A protein surface made mostly of loops poses an awkward chemical problem: a binder must cover scattered nonpolar side chains while giving nearby charges and backbone groups either a partner or access to water. This site on bacterial dTDP-4-dehydrorhamnose 3,5-epimerase is such a surface, mixing prolines and aromatic rings with arginines. Every structure and effect described here is a computed prediction, with no binding measurement behind it.

Target sequence: MKVVNMNICDIKLIQPSIIKDPRGFFYENYHKEKLEKQGLHIQIKQENMSRSSQGTLRGLHYQFAPYEQAKWVHVTHGHIFDVAVDIRPESSTYGQWVGVHLSDENRQVLVIPEGFAHGFYVLSPTADVVYKCSELYHPESEGAIRWNDPTLNIQWPLLDGPVQVSDKDRVAGFFHP

Starting minibinder: RLRDLPPGEREAILQRADALSRRIAADPAARDFLQRVDHLLAQGKVSDEKLDEIEREYERARR

Predicted complex (target, then binder):
Amino acid sequence: MKVVNMNICDIKLIQPSIIKDPRGFFYENYHKEKLEKQGLHIQIKQENMSRSSQGTLRGLHYQFAPYEQAKWVHVTHGHIFDVAVDIRPESSTYGQWVGVHLSDENRQVLVIPEGFAHGFYVLSPTADVVYKCSELYHPESEGAIRWNDPTLNIQWPLLDGPVQVSDKDRVAGFFHP
Amino acid sequence: RLRDLPPGEREAILQRADALSRRIAADPAARDFLQRVDHLLAQGKVSDEKLDEIEREYERARR
């Protein structure tokens, strides 16, 4: 497996070594020792899975202190555009974002540290998204930022037709620079 | 354009867009108008003039 930095260097991308034969494929999706040798640590407290249809957008979500979540995000079926936004006020990259294509073909894992808001947009007919969280879901600590906030200016690869968002995400507050 | 405005003017336009979005979202028959506000925001092209246009068309459609 290979670990690379994204344009915000605290965000990492895990690129698996996939072994293929006539029966299918095999790869180590998580390996504690190999990842820790590359400086990646997570205490997994919760792992979520969702299935979403094409054109679905979920986000941008976070939990505020002291319930921040690191998220390790991958796709087991389909294709998404996955986004992390730096919301750490003292960060040199505050308000900047990273977007990456995650799919069942590349099987990559986006490693999002605490202090980032997260969202994704579904490009395939369906997508199964799985992510590990370093902290439990705490609904009283939930925060959200409008997915189409013009200050963030996230370049979502929008398909034709409506963007399908929850009522809650549709009216989330805007980013405060 | 939106990024070029003074922060106070930008904030006022965004607050107006939010208020209009919330009002339209409460009306299931008006989801088309919500998508138009969504696109203006995503493109950074939201303005008082564009919101006026959407609001007038929405109010006309409600009658």
């Amino acid at each position: 497996m290979k670990v690379v930095n994204m344009n915000i260097c605290d965000i990492k991308l895990i690129q698996p070594s996939i072994i293929k034969d006539p029966r299918g494929f095999f790869y180590e999706n998580y390996h504690k020792e190999k990842l820790e040798k590359q400086g990646l640590h997570i205490q997994i407290k919760q792992e979520n899975m969702s299935r979403s249809s094409q054109g679905t957008l979920r986000g941008l979500h976070y939990q505020f202190a002291p319930y921040e979540q690191a998220k390790w995000v991958h796709v087991t079926h389909g294709h998404i555009f996955d986004v992390a936004v730096d919301i750490r006020p003292e960060s040199s990259t505050y308000g900047q974002w990273v977007g990456v294509h995650l799919s069942d073909e590349n099987r990559q894992v986006l490693v999002i540290p605490e202090g980032f808001a997260h969202g994704f947009y579904v490009l395939s007919p369906t997508a199964d998204v799985v992510y590990k969280c370093s902290e439990l879901y705490h609904p009283e600590s939930e925060g959200a930022i409008r997915w189409n906030d013009p200050t963030l200016n996230i370049q979502w690869p929008l398909l034709d037709g409506p963007v399908q968002v929850s009522d809650k995400d549709r009216v989330a507050g805007f980013f405060h620079p | 354009r939106l990024r070029d405005l003074p922060p106070g003017e930008r904030e006022a336009i965004l607050q107006r867009a939010d208020a209009l979005s919330r009002r339209i979202a409460a009306d299931p028959a008006a989801r088309d108008f919500l998508q138009r506000v969504d696109h203006l925001l995503a493109q950074g092209k939201v303005s008082d003039e564009k919101l006026d246009e959407i609001e007038r068309e929405y109010e006309r459609a409600r009658r």

The binder has 63 residues, so all higher residue numbers below belong to the target. Initially, its first helix lies against target R146, P150, V171 and F174, while its second reaches W147, N148, P162 and R170. Each design is made from the current lead, the best design so far, and compared with it.

What does Q35N, in the binder's second helix, do to the starting design?

Predicted binding is improved, and this design becomes the current lead. Asparagine keeps the amide on a shorter side chain, staying against target P162 but giving up the hydrogen bond to the G161 backbone. Binder R31 also loses its salt bridge with D167, and R22 comes near the similarly charged R146. These contacts do not explain the gain.

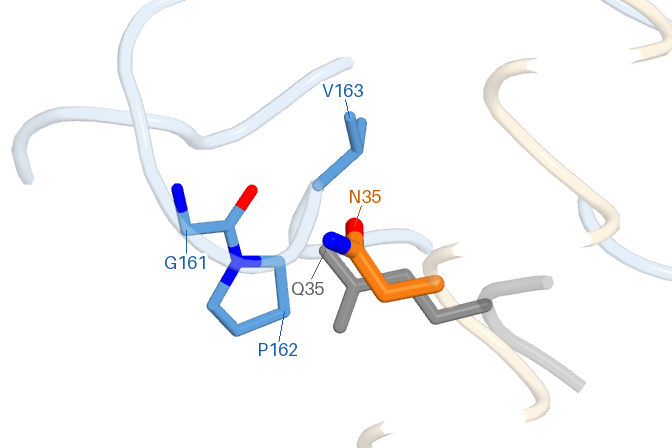
Q35N beside target G161, P162 and V163, with the old side chain gray, the new one orange and target residues blue. These views use one predicted model apiece and draw its polar contacts as dashes; some don't hold up in repeat predictions, and the text doesn't count them.

How does L34G/L41T, also in the second helix, fare?

It ranks far lower. Binder L34 rests against target R170, and L41 against N148, P150 and F174, but the variant cannot be placed reliably. Lost nonpolar surface and the tendency of glycine to loosen helices are both plausible causes.

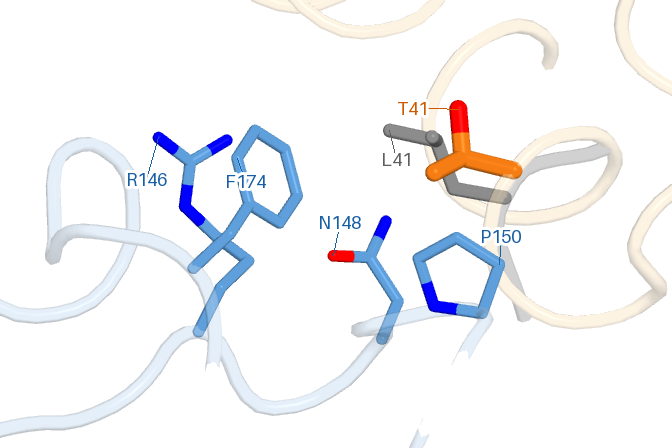
L41T with target R146, N148, P150 and F174.

What happens when the same helix carries D38L/A42Y?

The result is a large predicted loss. In the current lead, D38 lies against target W147, has a backbone hydrogen bond with N148 and forms a salt bridge with R170, while A42 also touches W147. No dependable arrangement emerges for the variant. Leucine removes the charge and tyrosine needs far more room than alanine, so either could be responsible.

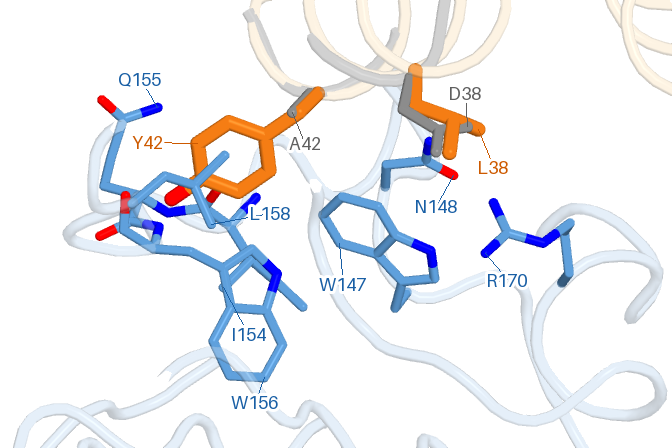
D38L/A42Y laid onto the earlier design's pose, near target W147, N148, W156, L158 and R170.

Where does L14V/H39N, spanning the first and second helices, rank?

It ranks lower than the current lead. Valine keeps leucine's contacts with target P150 and F174, and binder D18 now touches F174 too, but N39 loses the histidine's contact with L158. That loss may matter, as may valine's smaller size and poorer fit to a helix.

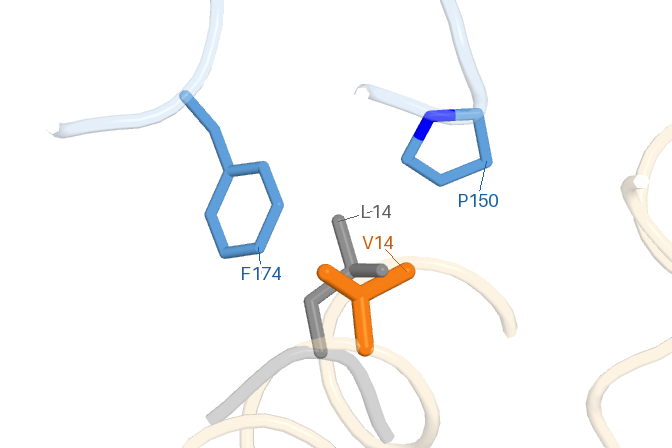
L14V with target P150 and F174.

Does R10K, in the first helix, make a difference?

Predicted binding is essentially unchanged, and R10 stays. Lysine hydrogen bonds to target T151 as arginine does, suggesting that either long, positively charged donor can serve here.

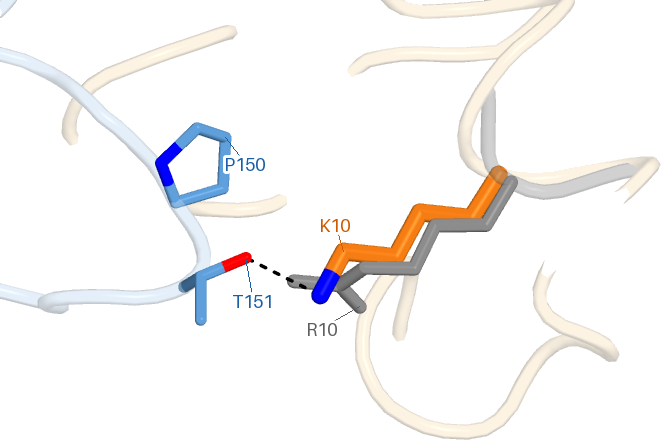
R10K near target P150 and T151.

What is the effect of N35Q/L41A in the second helix?

This pair is predicted to be very damaging. The current lead touches target P162 through N35, and N148, P150 and F174 through L41, whereas the variant's placement is uncertain. Glutamine undoes the earlier gain, and alanine probably covers too little of the nonpolar patch.

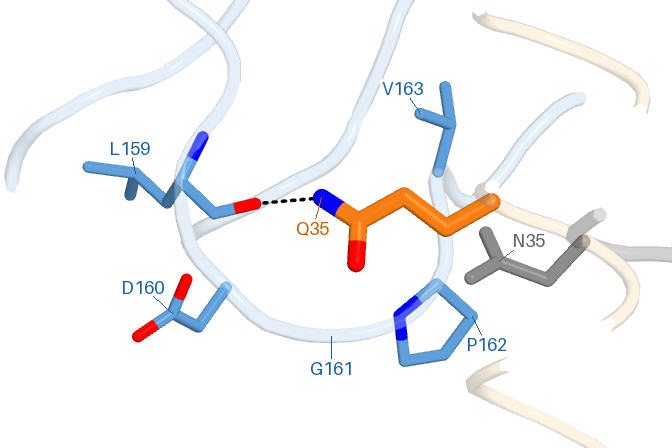
N35Q beside the target loop from L159 to V163.

How does L2F/Q15R, in the opening loop and first helix, compare?

It ranks far higher, and both mutations join N35 in the current lead. Phenylalanine takes over leucine's contact with target P150, which binder V46 now reaches as well. Neither residue at position 15 touches the target consistently. Aromatic rings stack well on proline, making F2 an appealing explanation, although the pair does not isolate it.

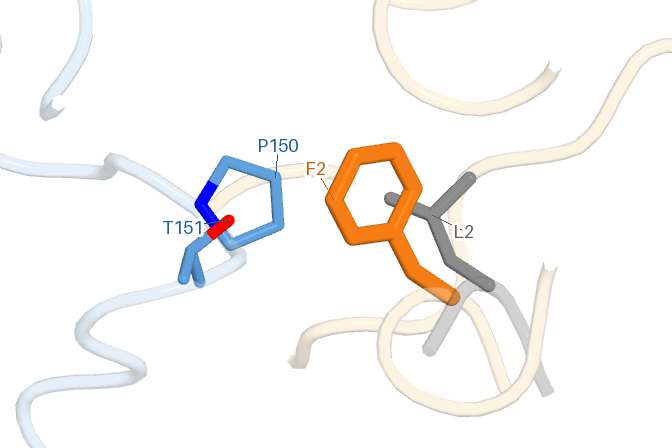
L2F with target P150 and T151.

What follows from F2L/N35Q, which restores two starting residues?

Predicted binding is greatly reduced. L2 still meets target P150, but binder V46 no longer does. Q35 stays against P162 and recovers its hydrogen bond to the G161 backbone, and D38 gains one to N148. Extra hydrogen bonds evidently do not guarantee a better design, and R15, still present, cannot sustain the gain alone.

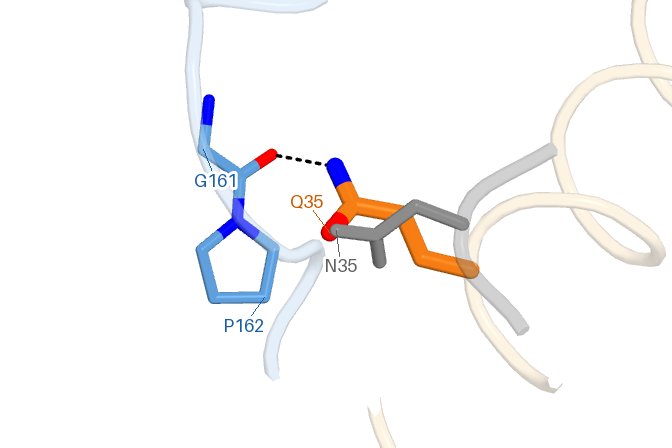
N35Q with target G161 and P162.

And if the mutations are D18E/N35Q, in the first and second helices?

This design is a predicted loss. Binder D18 forms a salt bridge with target R146, whereas E18 only grazes R146 and F174. Q35 remains against P162, and R22 is no longer close to R146. The longer acid may position its charge poorly, but the return of glutamine could also account for the result.

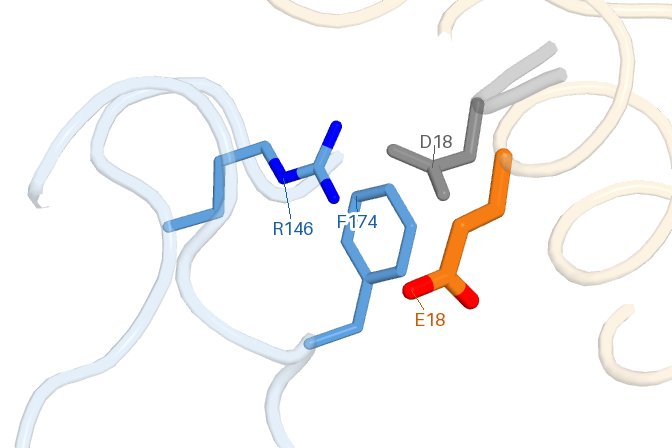
D18E near target R146 and F174.

What comes of F33L/L41F/K50E/A61L, across the second and third helices?

The combination is predicted to be advantageous, and all four mutations are carried forward. Only position 41 touches the target steadily: phenylalanine keeps N148 and F174 but leaves P150. Elsewhere, binder F2 reaches T151, D18 meets F174 and S21 hydrogen bonds to R146. Aromatic contact between F41 and target F174 may help, though the other mutations could act through the binder's fold or charge.

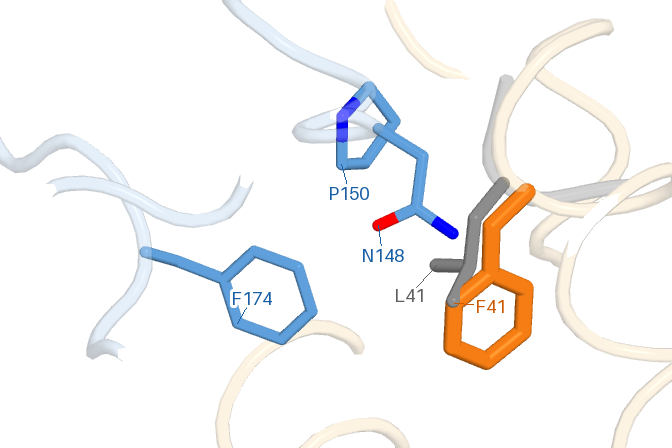
L41F with target N148, P150 and F174.

How does the current lead respond to L34T/H39K in its second helix?

Predicted binding is improved, and both mutations are kept. Threonine lies against target R170 as leucine did. Lysine gives up histidine's contact with L158, keeps the hydrogen bond to the G161 backbone and adds one to the L159 backbone. Its flexible, amine-tipped chain plausibly suits the loop's carbonyls, but its contribution cannot be separated from threonine's.

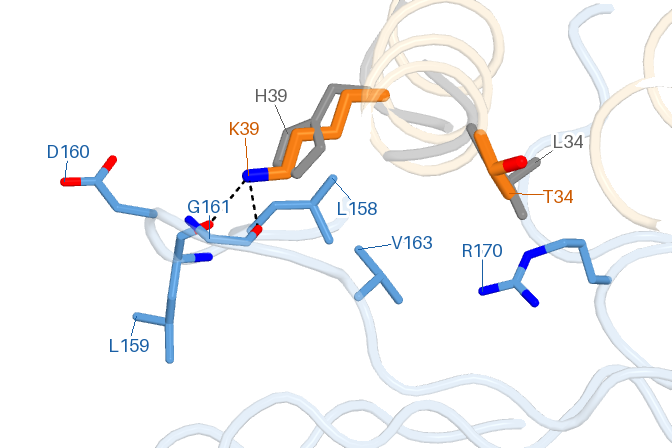
L34T/H39K with target L158, L159, G161 and R170.

Does R1K/R3S, in the opening loop, alter the ranking?

The pair is predicted to be tolerated, ranking about the same, and is not adopted. Position 1 has no lasting target contact either way, while serine loses the contacts R3 makes with target T151 and N153. These appear to contribute little.

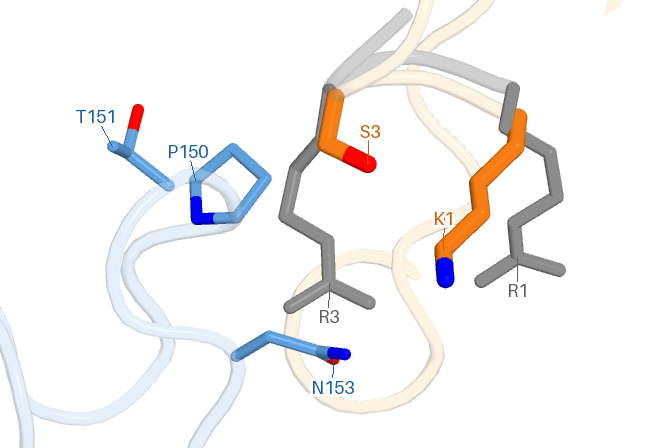
R1K/R3S near target P150, T151 and N153.

What about S21W/A42H, in the first and second helices?

It brings a large predicted loss. Tryptophan trades serine's hydrogen bond to target R146 for contact with R170 and a hydrogen bond to its backbone. Histidine keeps W147, reaches W156 and L158, and hydrogen bonds to the I154 and W156 backbones. Meanwhile binder A17, T34 and K39 lose their links to F174, R170 and L159, respectively. The larger residues may push the helices out of position.

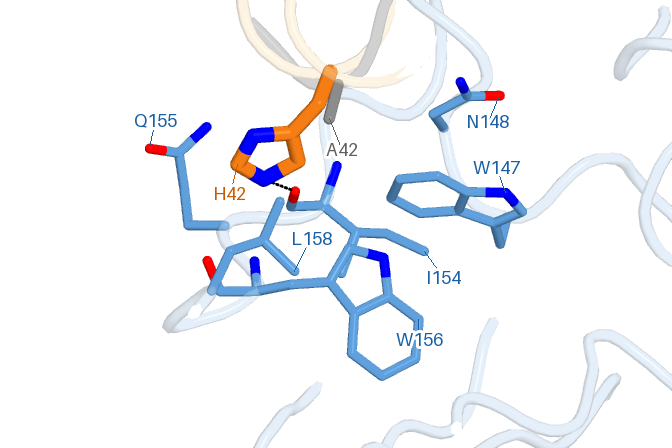
A42H among target W147, I154, W156 and L158.

How does R22Y/F41N, in those same helices, perform?

It ranks far below the current lead. Tyrosine removes the positive charge near target R146, but also arginine's contact with V171 and hydrogen bond to its backbone. N41 touches N148 and P150 but abandons F174. Binder A42 gains a backbone hydrogen bond with N148, while A17, S21 and T34 lose contacts. A small polar amide is probably a poor substitute for the ring, though losing R22 may matter too.

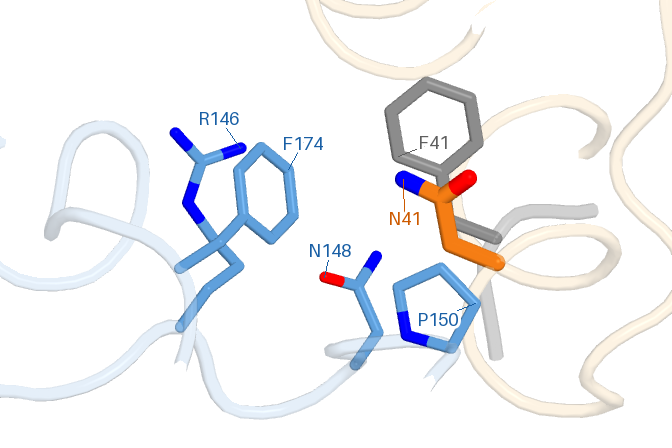
F41N with target R146, N148, P150 and F174.

What does D18S/A42M do in these two helices?

Predicted binding is sharply reduced. Serine still touches target F174 but lacks the salt bridge to R146. Methionine leaves W147 for N148, W156 and L158, with a hydrogen bond between its backbone and that of N148. Binder A25 meets R170, and K39 loses its bond to L159. The missing charge, the bulk at position 42, or both may be at fault.

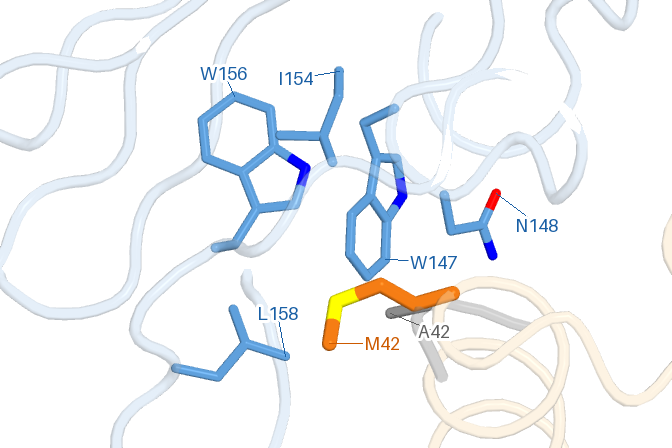
A42M among target W147, N148, W156 and L158.

Where does the single second-helix mutation D38W stand?

It is predicted to be severely damaging. Tryptophan keeps the contact with target W147 and the backbone hydrogen bond with N148, and lies against V163 and R170, but the salt bridge is gone. Binder N35 and K39 gain contacts along the target loop, while A17, S21 and T34 lose theirs. This suggests that a compact acid suits the position better than a large hydrophobic group, consistent with D38L/A42Y.

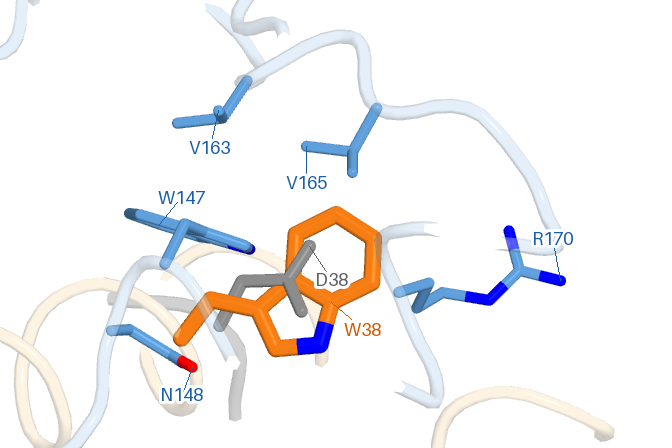
D38W with target W147, N148, V163, V165 and R170.

The best design overall carries L2F/Q15R/F33L/L34T/Q35N/H39K/L41F/K50E/A61L. It ranks far higher than the start, and its interface is predicted with confidence.

Its sequence: RFRDLPPGEREAILRRADALSRRIAADPAARDLTNRVDKLFAQGKVSDEELDEIEREYERLRR

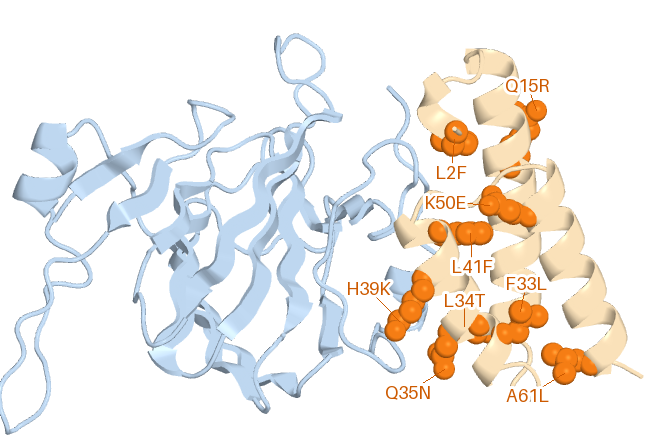
The final complex, with the target pale blue, the binder pale orange and side chains that differ from the start as orange spheres.

The predictions favor a binder that covers target P150 and F174 with nonpolar side chains: F2 and V46 on the proline, A17 and F41 on the phenylalanine, and L14 on both. Beside this patch, they favor short acids facing the target's arginines, D38 for R170 and D18 for R146, with S21 also bonding to R146, R22 to the V171 backbone, and T34 resting against R170. Along the target's L159 to P162 loop, they favor asparagine over glutamine at position 35 and a donor such as lysine at 39. Alanine at 42 suits the space beside W147.

Single mutations support the preferences at 35 and 38; the others are inferred from contacts and combined mutations. Positions 1, 3 and 10 tolerate the replacements tried. The changes to avoid, as far as the predictions go, are replacing either aspartate, putting a small or polar residue at 41, and enlarging residue 42, even when the larger side chain makes new contacts.